# Nanobody designs against an enoyl-CoA hydratase/isomerase family protein

The target is an enoyl-CoA hydratase/isomerase family protein from Acidobacteriota.

Target sequence: MMGSEDSLAPLLVEAHVATVVIRINRPPKRNALSQTSLEALDDIVSQLVKQTDVRAIIFTGTADVFASGADIRELQALDAAKAREFAECGQRLFQKIADAPQLTIAAINGPCMGGGLDLALACDMRVASSNAIFAHPGANLGIITGWGGTQRLPRLVGRARALEMFFTARRLTSLEALEWNLIDRISDPALEGALEIIKKNVP

Starting nanobody, numbered sequentially along the chain: QLQLVESGGGLVQAGGSLRLSCTASGSATAMGWFRQGPGKEREFVAYIVVDDGRTYYADSVKGRFTISRDNAKNTLYLQMNSLKSEDTAVYYCAADDEASPEIPIVWGKGTRVTVSS

The two are predicted to dock like this:
Amino acid sequence: MMGSEDSLAPLLVEAHVATVVIRINRPPKRNALSQTSLEALDDIVSQLVKQTDVRAIIFTGTADVFASGADIRELQALDAAKAREFAECGQRLFQKIADAPQLTIAAINGPCMGGGLDLALACDMRVASSNAIFAHPGANLGIITGWGGTQRLPRLVGRARALEMFFTARRLTSLEALEWNLIDRISDPALEGALEIIKKNVP
Amino acid sequence: QLQLVESGGGLVQAGGSLRLSCTASGSATAMGWFRQGPGKEREFVAYIVVDDGRTYYADSVKGRFTISRDNAKNTLYLQMNSLKSEDTAVYYCAADDEASPEIPIVWGKGTRVTVSS
Repeated sequence: MMGSEDSLAPLLVEAHVATVVIRINRPPKRNALSQTSLEALDDIVSQLVKQTDVRAIIFTGTADVFASGADIRELQALDAAKAREFAECGQRLFQKIADAPQLTIAAINGPCMGGGLDLALACDMRVASSNAIFAHPGANLGIITGWGGTQRLPRLVGRARALEMFFTARRLTSLEALEWNLIDRISDPALEGALEIIKKNVP
Repeated sequence: QLQLVESGGGLVQAGGSLRLSCTASGSATAMGWFRQGPGKEREFVAYIVVDDGRTYYADSVKGRFTISRDNAKNTLYLQMNSLKSEDTAVYYCAADDEASPEIPIVWGKGTRVTVSS
């Protein structure tokens, strides 16, 4: 194949009876969320929310990363109108995930950063591996992608802790994230913990 | 709406000191300073949590800069000592608007600091 990114499907989708597992699949780019990634996610989520036989949706990463955030190099190449469209696309997608009738779980298998954290925040629950890390690097706070983190993060961790993450871009460990109520459970691997929650709570 | 007004910028010789001020028109949960040097992206400098006074500094300024607040004047300060030419930047005050249930971060218009050699 020519470029590894060009040869890879942006998502890997696996159905298990009433559960669908969606994996972000851009390992060479540390699962950065490109416009193509957002479009693929929007397509599959739009289909799944209409399917009454789908009871749960798990979002996870490939390799050792959950998602490293928005694709910044791609975003920097856009003019203002296209950058706004990219931000709005992510906003609508993550709201659709938040509003999904299915139980949604982020199975956080590694670094969960920026827009990747915003995706995890849009889910009903978050289960993380012990080696996961969390940050919301916001060095350009005047122009954030607007994918819901400024609204959802403080509802989970409280306003002061959310501001600390935004101002400093500090990284949290899974243990800190659990203590802060950012995640619901630590499980190694994270996907197995998510599946356990579904087995107990979704017929 | 929360408004932030910075002051105290100017020209200073390397090794010198300068104190920046930022007056807020309303309540914030946290306040901080950022800076943008020539040809650089805006970068974090320091922040303070209003109710408990906890502070955090960028590595590049630790030991030289001190952030503080006067609660009665609703004013944030940045004391900058041992200034270097690398500290030349526009300094921006930033805060959340505590009145908003969302976390909108509000920015001042900035105050310029030039460190001459």

Every structure and every effect on binding described here is a computer prediction, not a measurement.

1. Changing D to I at position 96 of the nanobody makes predicted binding much weaker. D96 forms a salt bridge with target R159 and rests against target L163, and without it the model finds no reliable placement for the binder. Isoleucine cannot pair with arginine's charge, which probably explains the loss. The starting design remains the current lead.

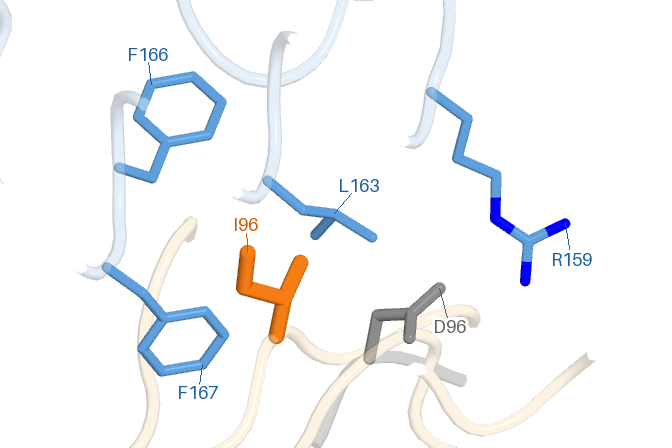
D to I at position 96, with the old side chain gray, the new one orange, and target R159, L163, F166 and F167 blue. Here and below, any dashes link polar atoms that lie close in one sampled model; the text follows the consensus of the predictions, so the two can differ.

2. A design combining M to I at position 31, R to N at position 54 and A to Y at position 95 is predicted to bind much worse. In the current lead, M31 has no stable contact, R54 forms a salt bridge with target E164, and A95 grazes target F167. The new complex is uncertain, so lost charge and added bulk are both only possible causes.

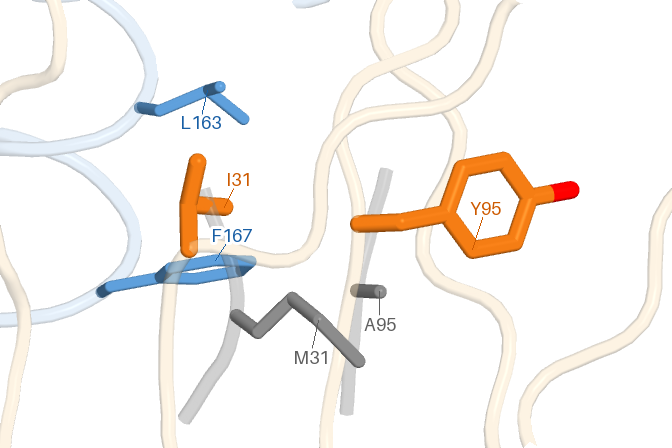
M to I at position 31 and A to Y at position 95, with target L163 and F167.

3. With T to Q at position 29, predicted binding is weaker. T29 hydrogen-bonds to target R159 and fits against target A160 and L163, whereas the mutant has no dependable binding position. Glutamine can also form hydrogen bonds, but may be too long for this spot.

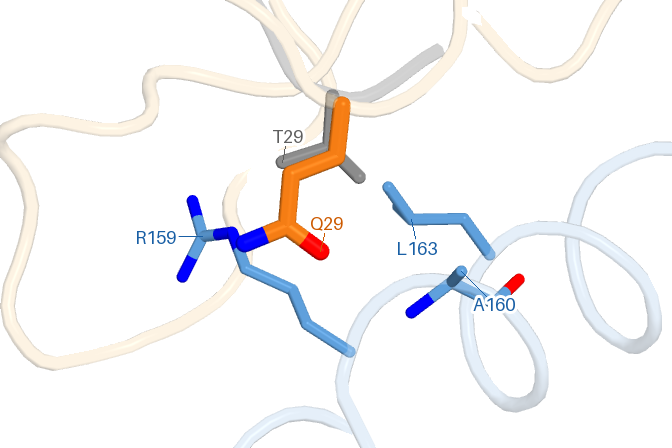
T to Q at position 29, beside target R159, A160 and L163.

4. Mutating I to W at position 105 weakens predicted binding sharply. I105 lies against target F167, and the tryptophan design cannot be placed with confidence. Both side chains are hydrophobic, so size or shape is the likely problem.

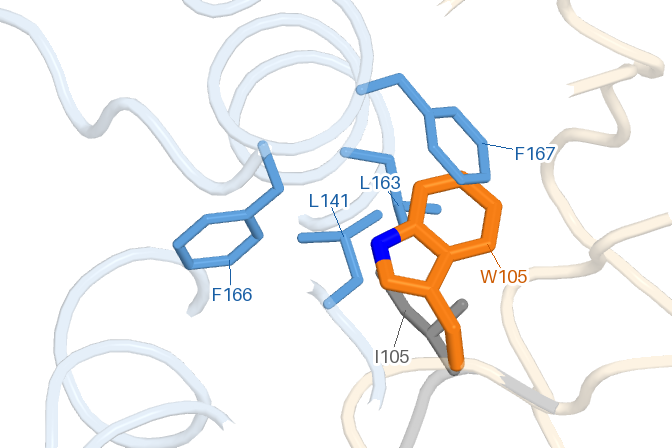
I to W at position 105, overlaid on the earlier design's pose, with target L141, L163, F166 and F167.

5. Together, V to I at position 49, D to E at position 96 and E to D at position 102 give much weaker predicted binding. Beforehand, V49 has no lasting contact, D96 pairs with target R159, and E102 hydrogen-bonds to target Q151. Afterward, no trustworthy complex emerges. All charges are preserved, which suggests that side-chain length matters, though it is unclear at which position.

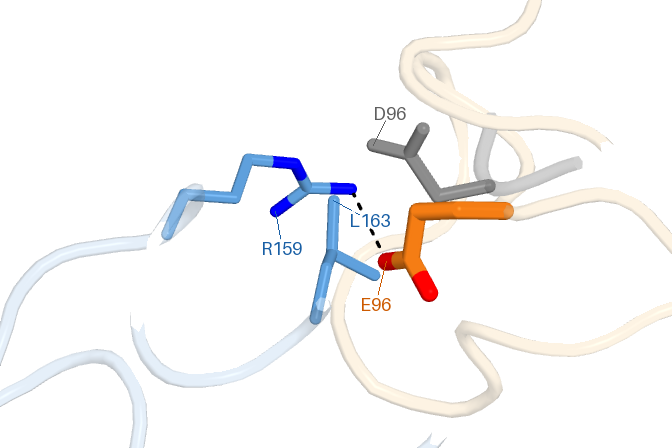
D to E at position 96, near target R159 and L163.

6. The design with S to G at position 100 and I to A at position 103 is predicted to bind far worse. S100 makes a backbone hydrogen bond to target R159, while I103 nestles against target P154, R159 and L163. The mutant's placement is unresolved. Alanine may leave that patch underfilled, and glycine may loosen the loop.

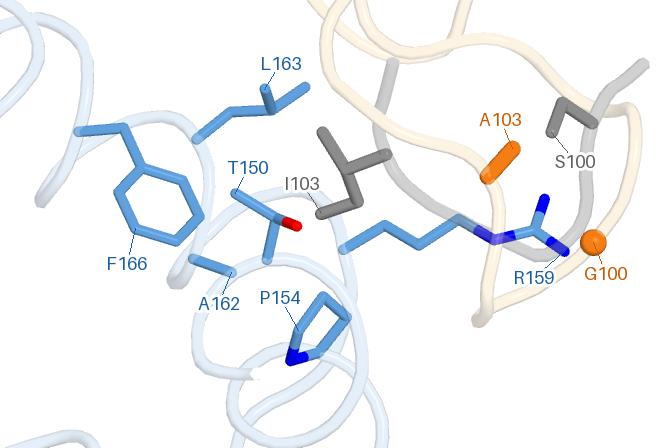
I to A at position 103 and S to G at position 100, with target residues including P154, R159 and L163.

7. Predicted binding is weaker after Y to N at position 47. The tyrosine covers target E164, F167 and T168, a surface that small, polar asparagine probably cannot span, although the mutant's structure is too uncertain to confirm this. The starting design is still the current lead.

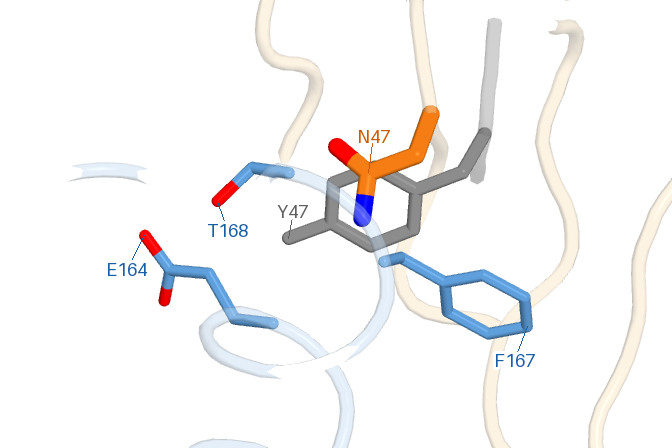
Y to N at position 47, with target E164, F167 and T168.

8. Pairing A to S at position 28 with S to R at position 100 makes predicted binding much stronger. Position 28 has no stable target contact before or after, and R100 gives up serine's backbone hydrogen bond to target R159 without replacing it. Elsewhere, binder P104 settles against target I144 and F166. The benefit may come indirectly from a shifted loop, and neither mutation can be credited alone. Both carry forward in the current lead.

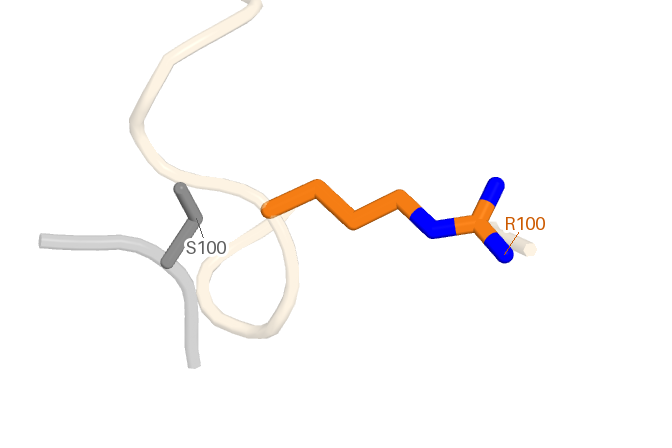
S to R at position 100, with no target residue close enough to draw.

9. With E to W at position 98 and E to S at position 102, the nanobody is predicted to bind much worse. Position 98 only brushes target R159 either way. E102 skims target T150, and S102 skims target T150 and Q151. Binder D97 gains a backbone hydrogen bond to target R159, but binder P104 leaves target I144 and F166. An unfavorable loop rearrangement is plausible, since the mutated residues' own contacts explain little.

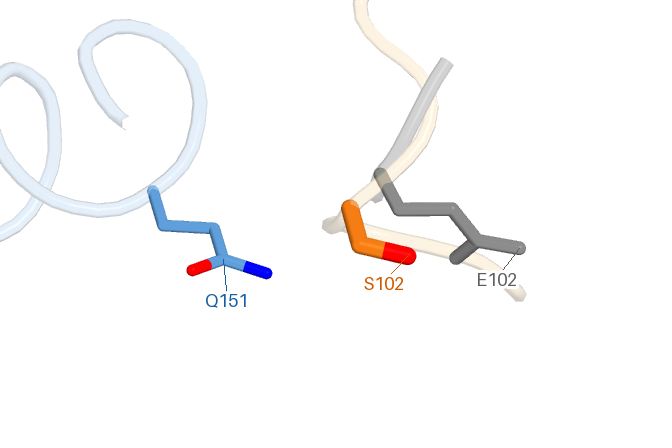
E to S at position 102, near target Q151.

10. Combining T to L at position 29, G to Q at position 32 and P to A at position 104 greatly weakens predicted binding. In the current lead, T29 meets target A160 and L163, G32 just reaches target F167, and P104 rests on target I144, T150 and F166. The mutant has no reliable placement. Crowding at position 29 or 32 is possible, but the effects cannot be separated.

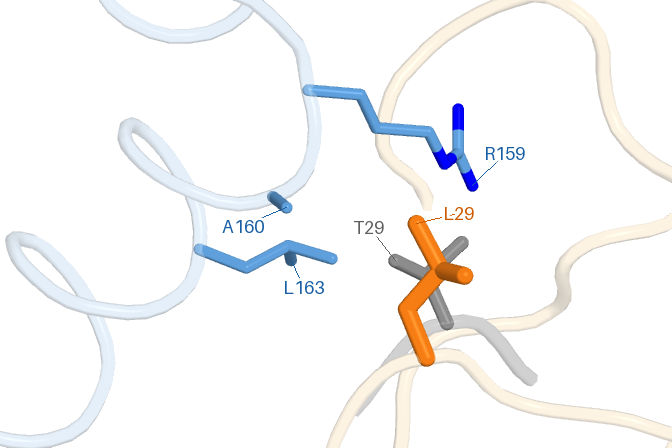
T to L at position 29, with target R159, A160 and L163.

11. Changing A to S at position 99 leaves predicted binding essentially unchanged. Neither residue holds a contact with the target, so the added hydroxyl probably has little to act on. The mutation is not kept.

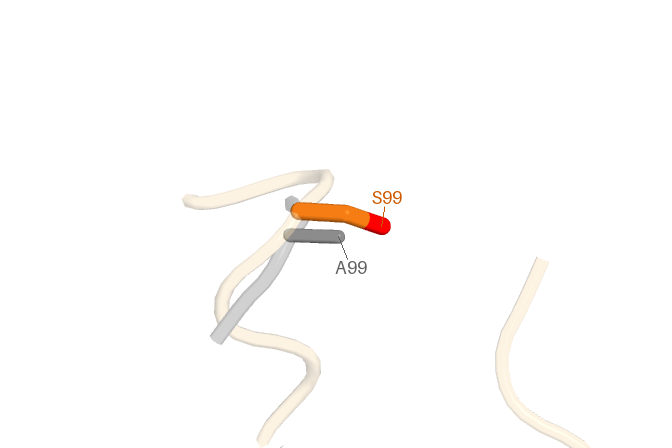
A to S at position 99, with no target residue within drawing range.

12. A design carrying M to V at position 31, Y to F at position 56 and D to E at position 96 is predicted to bind much worse. Before mutation, M31 grazes target F167, Y56 leans on target T168, and D96 pairs with target R159 beside target L163. The new complex is uncertain. Sharing E96 with design 5 hints that the longer acid fits poorly, but neither design isolates it.

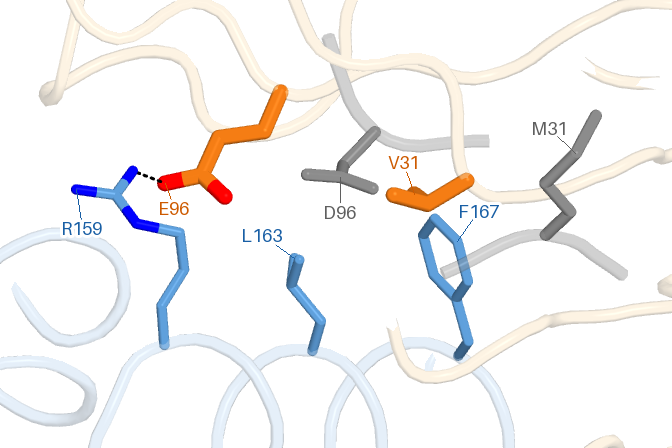
D to E at position 96 and M to V at position 31, with target R159, L163 and F167.

13. Predicted binding is stronger with P to Q at position 104. Proline's contacts with target I144, T150 and F166 disappear, and glutamine makes no stable ones. However, binder A94 now meets target F167, and binder D97 and R100 gain backbone hydrogen bonds to target R159. Removing the rigid proline may let the loop settle more favorably there. This design becomes the current lead.

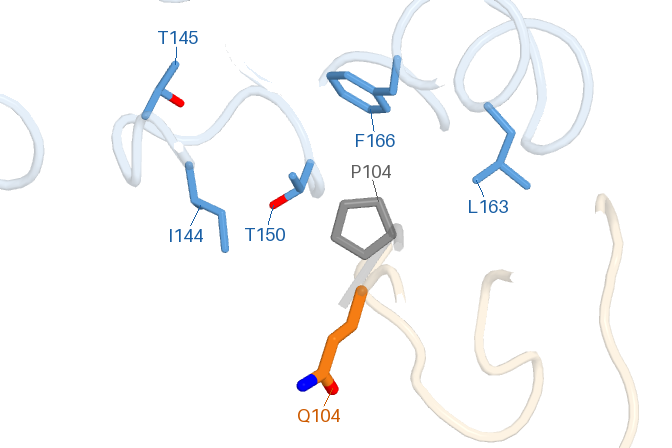
P to Q at position 104, with target I144, T145, T150, L163 and F166.

14. The combination of V to S at position 49, D to S at position 51 and P to E at position 101 is predicted to bind better. Position 49 loses a faint contact with target A160, and position 51 has no lasting contact either way. Where P101 only brushes target R159, E101 makes a backbone hydrogen bond to it. Binder Y56 also reaches target R170, while binder I103 loses its backbone hydrogen bond with target T150 and its contact with target A162. The bond to R159 may contribute, but no mutation is tested alone. All three join the current lead.

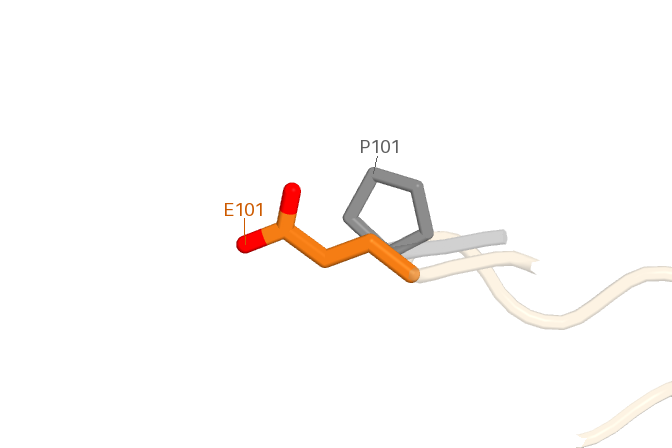
P to E at position 101, with no target residue near enough to be drawn.

15. Mutating A to W at position 94 makes predicted binding much weaker. Both residues sit against target F167, so the contacts do not explain the drop. Tryptophan may simply be too bulky here.

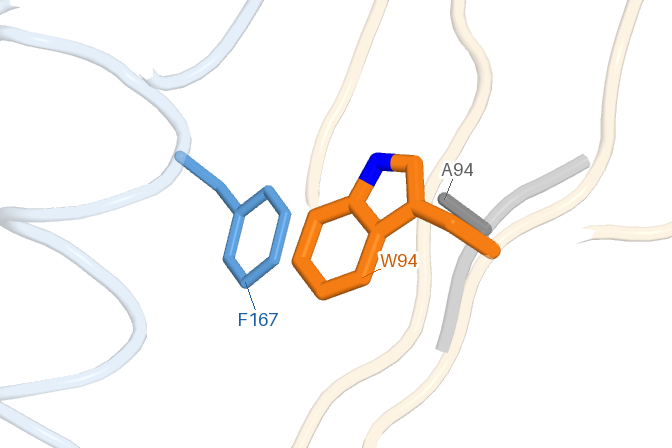
A to W at position 94, beside target F167.

16. Applied to the current lead, D to I at position 96 gives much weaker predicted binding. I96 touches target L163 and F167, but the salt bridge to target R159 is gone, and binder T29 loses its hold on target R159, A160 and L163. New contacts from binder E98, E102 and I103 to target R159, Q151 and T150, respectively, do not compensate. The E98 contact is itself a salt bridge, which suggests that the location of the charge matters.

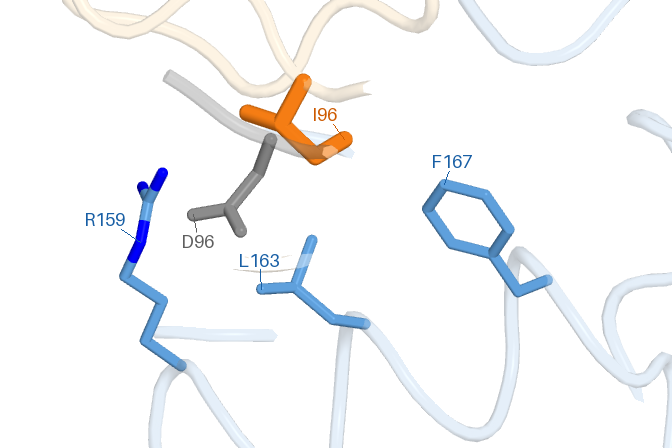
D to I at position 96, with target R159, L163 and F167.

17. With A to L at position 94, A to F at position 95 and D to I at position 96, the design is predicted to bind far worse. L94 keeps alanine's contact with target F167, F95 loses a marginal one, and I96 trades the salt bridge for hydrophobic contact. Binder M31, Y56 and E98 gain interactions with target L163, E164 and R159, respectively, but binder T29 again disengages. Design 16 suggests that I96 could account for the drop by itself.

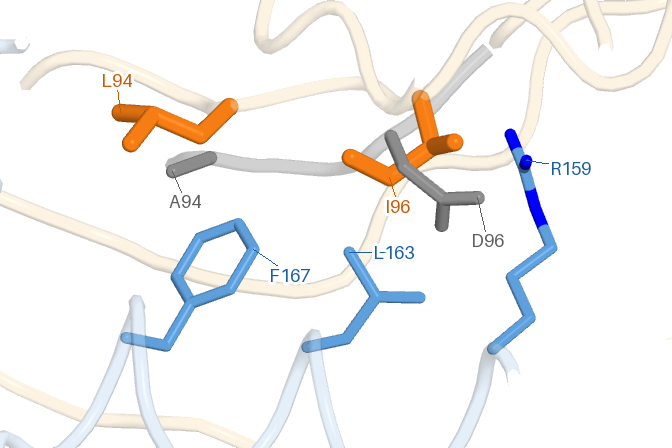
D to I at position 96 and A to L at position 94, with target R159, L163 and F167.

The best design overall is design 14, which is predicted to bind much better than the start and has a confidently modelled interface. It carries S28, S49, S51, R100, E101 and Q104.

Final sequence: QLQLVESGGGLVQAGGSLRLSCTASGSSTAMGWFRQGPGKEREFVAYISVSDGRTYYADSVKGRFTISRDNAKNTLYLQMNSLKSEDTAVYYCAADDEAREEIQIVWGKGTRVTVSS

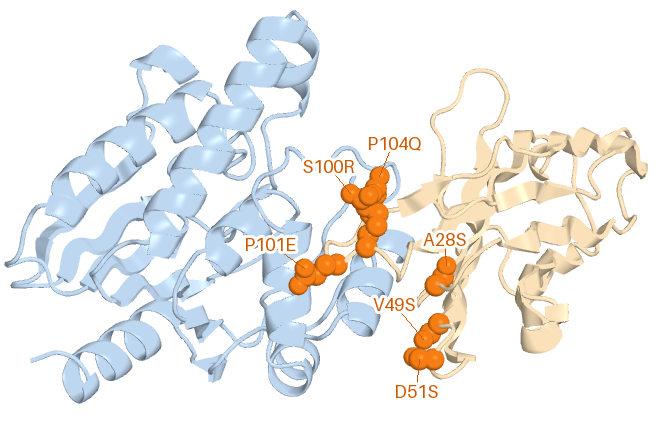
The final complex, with the target pale blue, the binder pale orange and side chains that differ from the start as orange spheres.

The predictions favor a binder that surrounds target R159 with polar partners: a short acid at position 96, threonine at 29, and backbone hydrogen bonds from 97, 100 and 101. The hydrophobic surface around target L163 and F167 suits the binder's small A30 and A94, aliphatic I103 and I105, and aromatic F34, F44 and Y47. Binder R54 supplies a positive partner for target E164.

Every predicted gain includes a mutation at binder position 100, 101 or 104, so loop shape looks like the most promising thing to vary, although only P to Q at position 104 is isolated. The predictions argue against removing the charge at 96, placing tryptophan at 94 or 105, lengthening the side chain at 29, or replacing the ring at 47 with a small polar group. Lengthening D96 and shrinking I103 also look unfavorable, on the weaker evidence of combined mutations.